Designing a minibinder against a sodium:proton antiporter

The target is a sodium:proton antiporter from Lactiplantibacillus, possibly just one domain of it.

Target sequence: MGVNSMLSLGIRPGLIASHTIVINDALSYQIRLSKLRLGPDVYRLDIRATTTLGRLTVSHAHYHNFATAQQAFNHQRHQLESH

Starting binder sequence: NKKEKALMKFLKLDAMFLEIIKNNKLKSKKMKKELLATIIKFYKKLFEEFKKEIKKTEEEDEDEDEEEEEVMEFFQGSLAELIKLILA

A model of the two together, with the target as the first chain:
């Protein structure tokens, strides 16, 4: 309860975190966590693939709690990083 | 014509890769990475083949850039869907 309240204080809209995972010469993934301007606590988690055919959004999700959004970011990062 | 032939080649490969992904349920992360790299390389080669056929036509005008962009967006959309399936 208290940790989530403290984490929701003053987060400005825009990119919060990103992490890039290089797969090979043809493919890398970028995981992005952003806060949107659409409401007081609206967060977006994106996965973008950078390929020789261009950059593509291949997954997205929305969250209404920063702690949940951050957990999802970390989970997705570990999923894409695991061997 | 040759442009249509290049696009038909793409459509056949897209359907083949979709079937491989749906039926085989890739069992290892290494196989997923290798398949994606292969798909991307094939799609890039086919797009370059399509670009060459555009330049060979005697219709060297502004419509070439529009057609190239539309086909690139089509290839990109198909690739994004294959990646979504592999990540799912």
């Amino acid at each position: 309860m208290g940790v989530n309240s403290m984490l929701s204080l003053g987060i400005r809209p825009g990119l919060i975190a990103s992490h890039t995972i290089v797969i090979n010469d043809a493919l890398s993934y970028q995981i992005r966590l952003s806060k949107l301007r659409l409401g007081p606590d609206v967060y977006r988690l994106d996965i973008r693939a950078t390929t020789t055919l261009g950059r593509l959004t291949v997954s997205h999700a929305h969250y209404h709690n920063f702690a949940t959004a951050q957990q999802a970011f970390n989970h997705q990062r570990h999923q894409l990083e695991s061997h | 014509n040759k442009k249509e032939k290049a696009l038909m080649k793409f459509l056949k490969l897209d359907a083949m890769f979709l079937e491989i992904i749906k039926n085989n349920k890739l069992k290892s992360k290494k196989m997923k990475k290798e398949l994606l790299a292969t798909i991307i390389k094939f799609y890039k080669k086919l797009f370059e083949e399509f670009k060459k056929e555009i330049k060979k036509t005697e219709e060297e005008d502004e419509d070439e850039d529009e057609e190239e962009e539309e086909v690139m967006e089509f290839f990109q959309g198909s690739l994004a869907e294959l990646i979504k399936l592999i990540l799912a």

The structures here are computed rather than measured, so read every effect on binding as a prediction.

Trial 1 makes I40M and F47V in binder helix 2. The starting design has no reliable pose, so neither old residue has known partners. The predicted affinity trails that of the baseline, here the starting design. The variant has no reliable pose either, leaving no contacts to explain the loss.

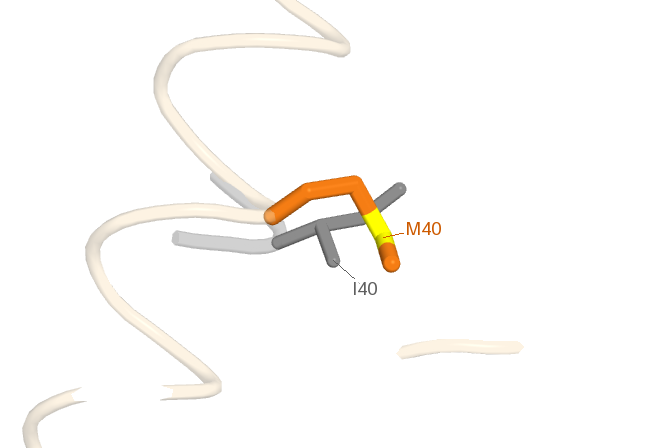
The I40M site, with no target residue near enough to draw; close-ups show old side chains in gray, new ones in orange and target residues in blue. Only one of the repeated predictions is pictured each time, with dashes for its possible hydrogen bonds; some don't hold up in repeat predictions, and the text doesn't count them.

Trial 2 makes E73K in helix 3, again without known partners. The variant is a keeper, predicted to bind better, and becomes the baseline. A credible pose appears, yet K73 makes no lasting contact with the target. The charge reversal may act indirectly, perhaps on this very acidic stretch of the binder.

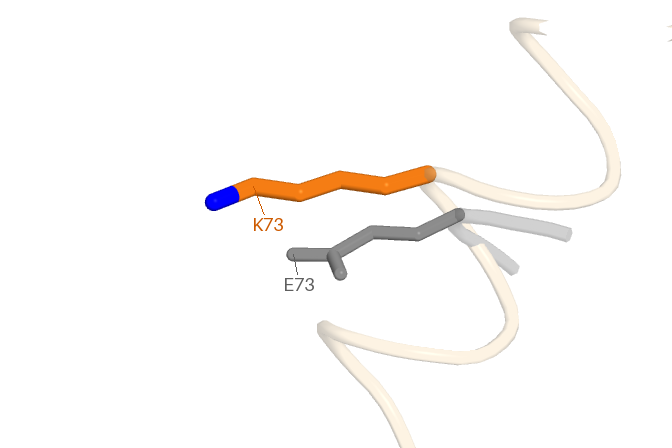
The E73K site, with no target residue near enough to draw.

Trial 3 combines Q76M, A80P and L87P in helix 3. Binder Q76 hydrogen-bonds to the backbone of target L53, Q76 and A80 both touch target L56, and L87 rests on target Y29 and L80. The short version: binding is predicted to be worse. The pose becomes uncertain. Prolines disrupt helices and methionine cannot replace that hydrogen bond, so any of the three could be responsible.

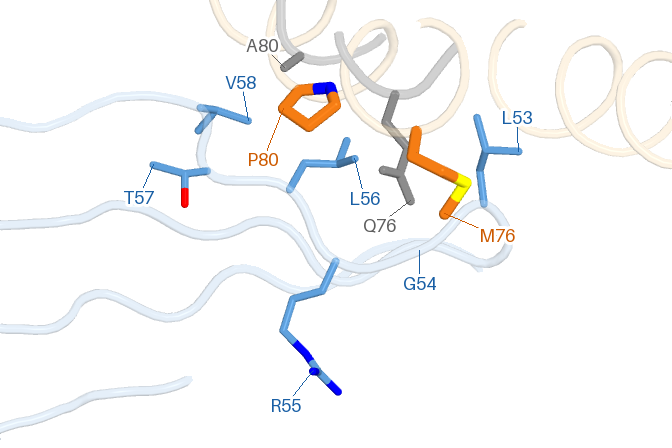
Q76M and A80P beside target L53, L56 and V58.

Trial 4 makes K84L in helix 3, where the lysine only grazes target V58. The predicted affinity falls far below the baseline's, and the binder has no clear placement. So light a contact does not explain so large a loss, though the lysine's charge may matter.

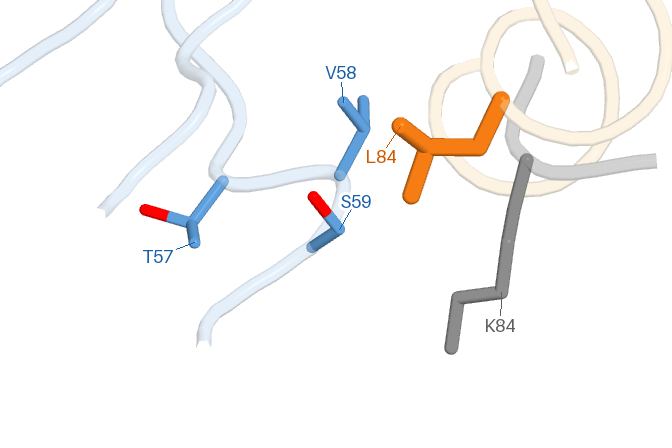
K84L beside target T57, V58 and S59.

Trial 5 makes K29R in helix 2. The lysine touches target S82 and H83 and hydrogen-bonds to the S82 backbone. This variant brings no predicted gain or loss, and the baseline stays. Arginine keeps the hydrogen bond and the H83 contact, suggesting that either long, positive side chain serves.

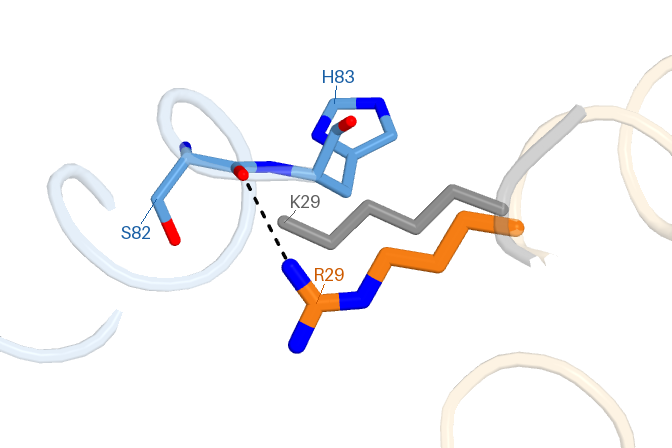
K29R beside target S82 and H83.

Trial 6 makes L79Y in helix 3, where the leucine nestles against target T51, L53 and L56. In short, expect weaker binding. No dependable pose remains. Tyrosine's ring and hydroxyl probably fit poorly in a largely nonpolar patch that accommodates leucine.

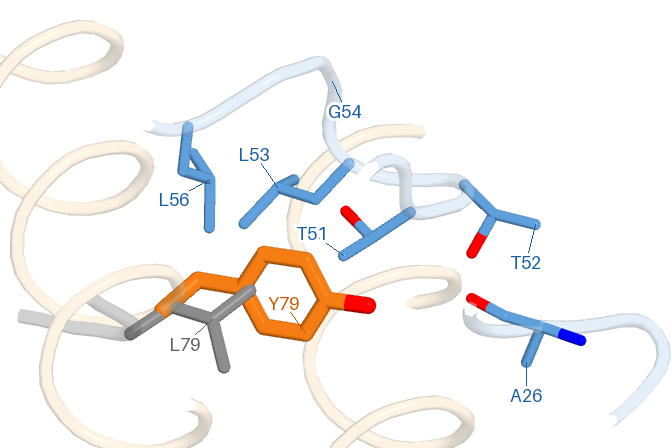
L79Y beside target T51, L53 and L56.

Trial 7 makes I83F in helix 3. The isoleucine lies against Y29 and V58 on the target's strands. The modelled affinity trails the baseline's by a wide margin, and the pose is lost. Both side chains are hydrophobic, so shape is the likely problem: a rigid ring may not fit here.

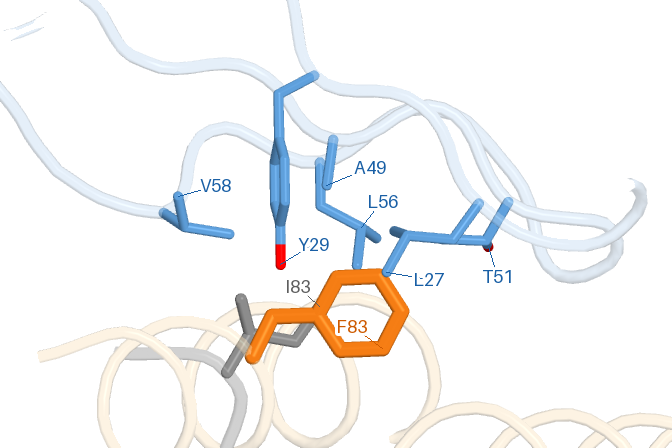
I83F among target L27, Y29, L56 and V58.

Trial 8 makes L36K in helix 2, where the leucine touches target L27. This variant is dropped, with weaker predicted binding and no settled pose. A long, charged side chain is probably costly beside that nonpolar surface.

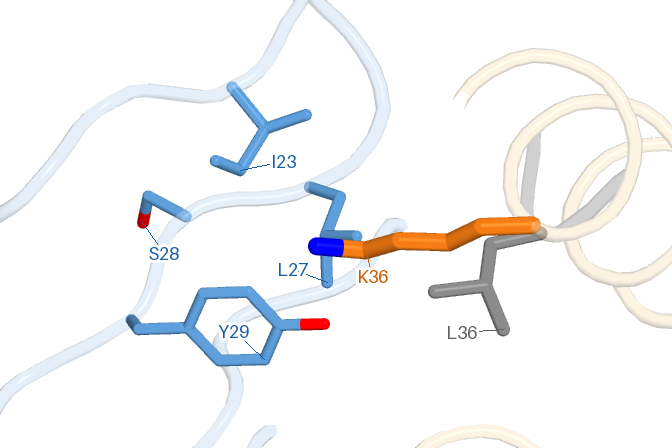
L36K beside target I23, L27 and Y29.

Trial 9 combines I40V, M72K and Q76K. Binder I40 touches target L27 and T51, M72 touches target L53, and Q76 has its hydrogen bond to L53 and its contact with L56. The short version: predicted binding is worse. The placement is again uncertain. Two new charges near the target's leucines may be unfavorable, but the three effects cannot be separated.

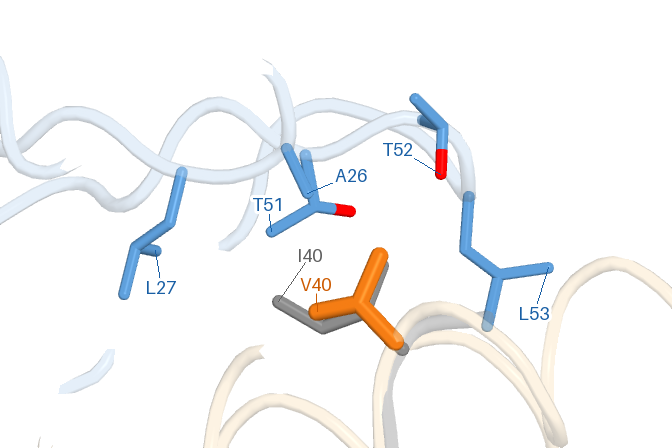
I40V beside target L27, T51 and L53.

Trial 10 makes L87F near the end of helix 3, where the leucine contacts target Y29 and L80. The predicted affinity lies far below the baseline's, with no trustworthy pose. As at binder position 83, an aromatic ring seems to fit worse than a branched aliphatic chain.

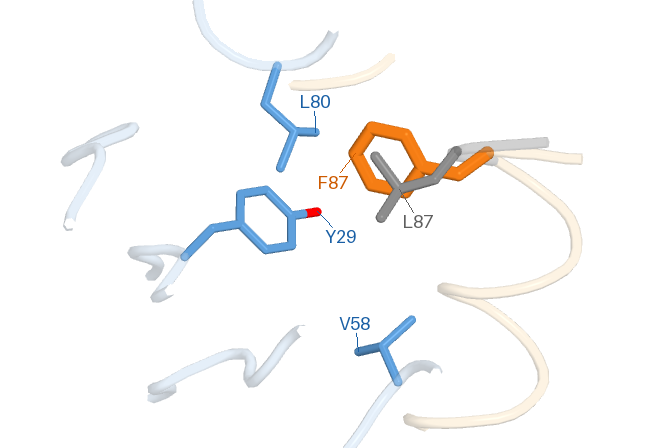
L87F beside target Y29, V58 and L80.

Trial 11 combines K2R, Y43F and M72K. Binder K2, in helix 1, has no regular target partner, while Y43 and M72 both lean on target L53. The variant is dropped, predicted to bind far worse, and its pose is unresolved. M72K has now appeared in two losses. A charge beside L53 is a reasonable suspect, though this substitution has not been tested alone.

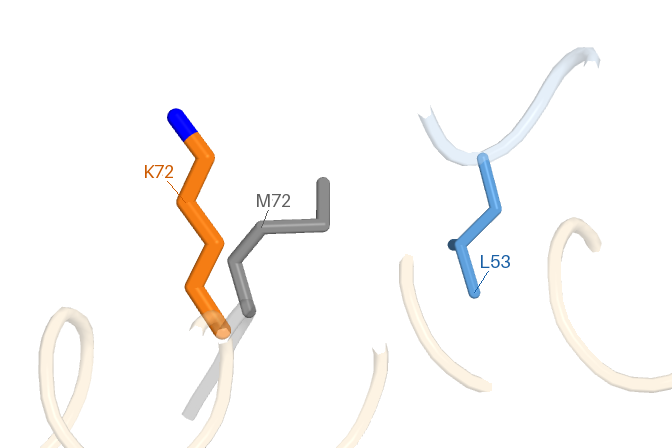
M72K beside target L53.

Trial 12 makes K33S in helix 2, where the lysine touches target I23. In short, binding is expected to improve, and this becomes the baseline. Serine keeps I23 and also touches and hydrogen-bonds to target Y29. Binder S28, K29 and A37 gain contacts with target H83, Q79 and L27, respectively, while a few others lapse, including binder L87 with target Y29. The shorter side chain may let helix 2 settle more closely.

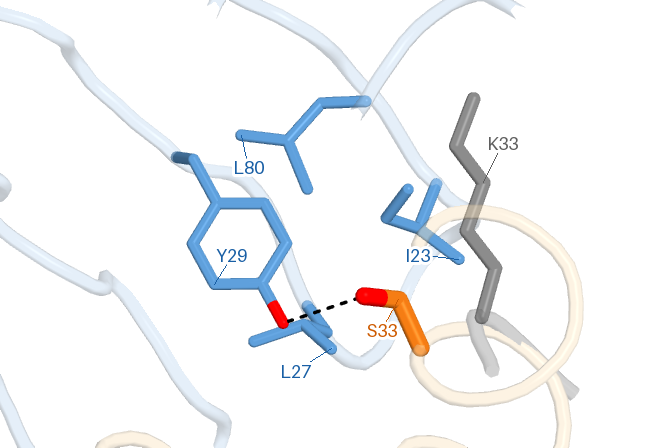
K33S beside target I23, L27 and Y29.

Trial 13 combines K29V, A37K and Q76K. Binder K29 touches target Q79, A37 touches target L27, and Q76 still engages target L53 and L56. The predicted affinity roughly equals the baseline's, so none is kept. V29 retains Q79, while K37 touches target N24 and A26 and forms a salt bridge with D25. However, binder K41 loses its own bridge to D25, and K76 touches target G54 and L56 without the hydrogen bond to L53. Gains and losses may cancel.

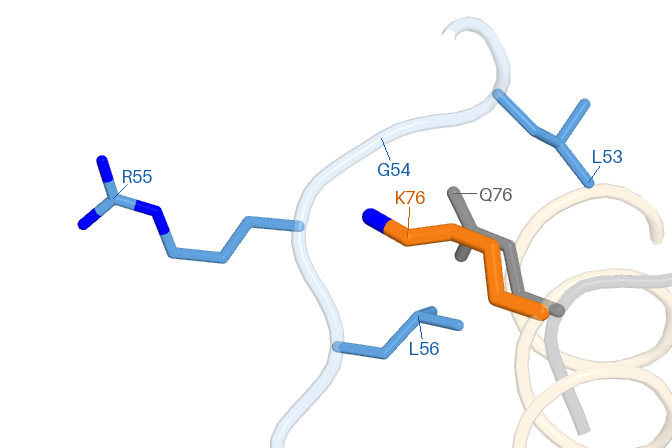
Q76K beside target L53, G54 and L56.

Trial 14 combines L36Q, L79D and L87M. These binder leucines touch target L27, L53, and the I47 and L80 pair, respectively. The variant is dropped, with far weaker predicted binding and no clear pose. Aspartate against L53 is chemically the most suspect change, but the other two may contribute.

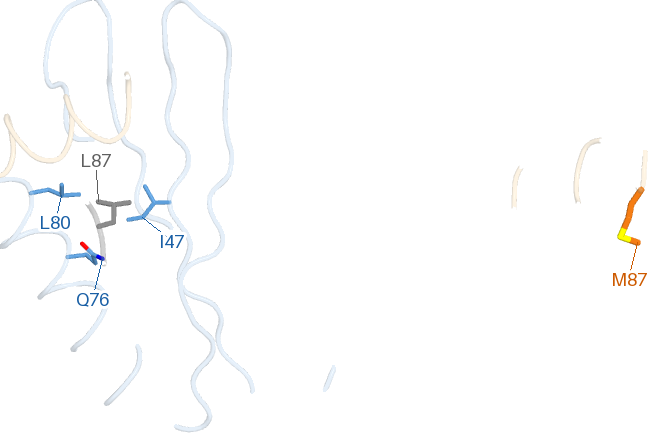
L87M beside target I47, Q76 and L80.

Trial 15 combines L18H, K29Q and S33D. Binder L18, in helix 1, has no persistent target contact, K29 touches target Q79, and S33 touches target I23 and hydrogen-bonds to Y29. The short version: predicted binding is better, and all three enter the baseline. H18 has no steady partner either, Q29 touches target H83, and D33 keeps only I23. Binder I40, A80 and I83 pick up target A26, L56 and Y29, respectively, as a few other contacts fade. The hydrogen bond to Y29 thus appears dispensable, though no single substitution can take the credit.

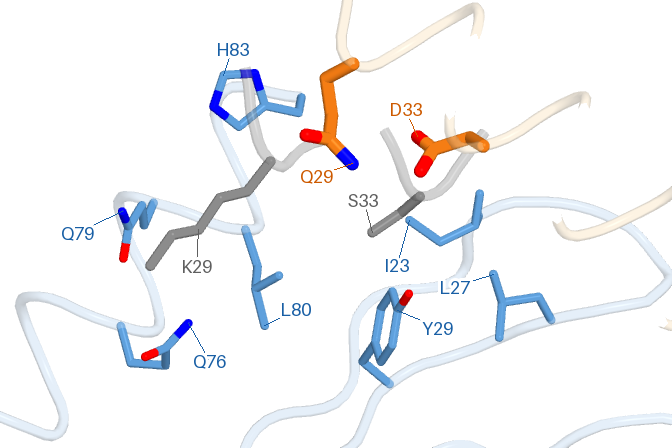
S33D and K29Q near target I23, Y29, Q79 and H83.

Trial 16 pairs L36A with I40V in helix 2. Both old residues touch target L27, and I40 also meets A26 and T51. The predicted affinity exceeds the baseline's, and both are carried forward. A36 just brushes target L27 and Y29, while V40 keeps A26 and T51. Binder Q29 shifts to target L80 and S82, K41 loses its salt bridge to target D25, and Y43 loses target L53. Smaller side chains may let the helix seat differently. The result also suggests that L36K suffered from adding lysine more than from removing leucine, and that I40V need not have caused the loss in trial 9.

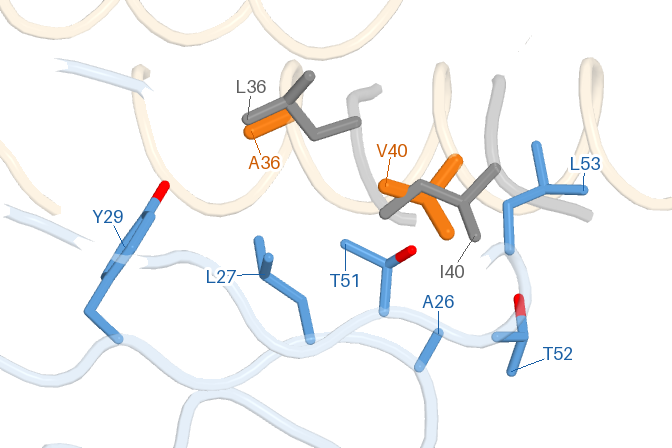
I40V and L36A beside target A26, L27, Y29 and T51.

Trial 17 pairs Q29K with G77K. Binder Q29 touches target L80 and S82, while G77, in helix 3, has no stable target contact. The variant offers no predicted gain or loss, and the baseline stays. K29 adds a contact with target E81, K77 finds no steady partner, and a few contacts elsewhere disappear. Binder position 29 again looks tolerant.

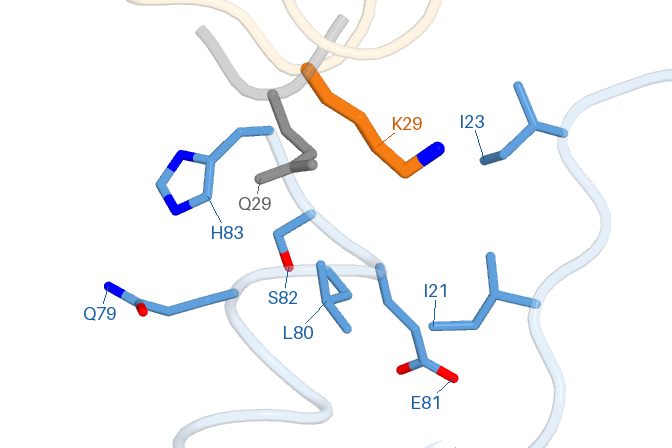
Q29K beside target L80, E81 and S82.

Trial 18 combines A37T, K41R and F75A. Binder A37 skims target N24 and L27, K41 touches target A26, and F75, in helix 3, has no consistent target partner. In short, expect better binding, with all three kept. T37 hydrogen-bonds to N24, R41 restores the salt bridge with target D25 while keeping A26, and A75 lightly meets target L53. Binder Y43 regains L53, though V40, K44 and L79 each lose a contact. The two new polar interactions plausibly help, but neither is isolated.

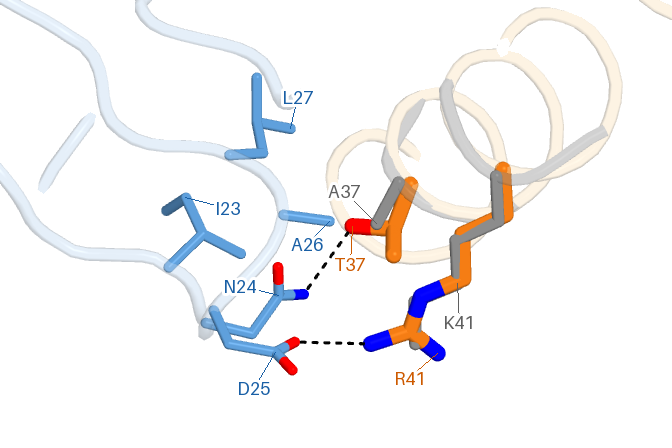
K41R and A37T beside target N24, D25 and A26.

That variant is the best overall, predicted to bind far better than the start and with a well-defined modelled interface. Relative to the start, it carries L18H, K29Q, K33D, L36A, A37T, I40V, K41R, E73K and F75A.

Final binder sequence: NKKEKALMKFLKLDAMFHEIIKNNKLKSQKMKDELATTIVRFYKKLFEEFKKEIKKTEEEDEDEDEEEEEVMKFAQGSLAELIKLILA

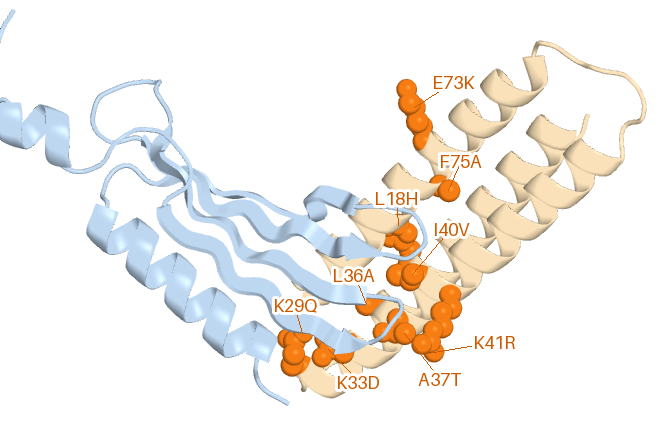
The final complex, with the target pale blue, the binder pale orange and side chains that differ from the start as orange spheres.

For this target, the predictions favor a hydrophobic face built from binder helices 2 and 3. Binder Y43, F47, M72 and L79 gather around L53 on a target loop, while L79 and A80 cover target L56. Binder I83 and L87 share target Y29 and reach V58 and L80, respectively. Positions 79, 83 and 87 favor branched aliphatic side chains, and position 84, beside target V58, favors lysine over leucine.

Around that face, the predictions favor polar partners: binder T37 for target N24, R41 for D25, and K44 and Q76 for the backbone of T52 and L53. Short polar residues suit binder position 33, the small A36 and V40 work as a pair, and position 29 accepts several side chains. Lysine at 73 is favored despite making no steady contact. Avoid aromatic rings at 79, 83 and 87 and lysine at 36. On the weaker evidence of combined substitutions, also avoid prolines in helix 3 and charges at 72 or 79.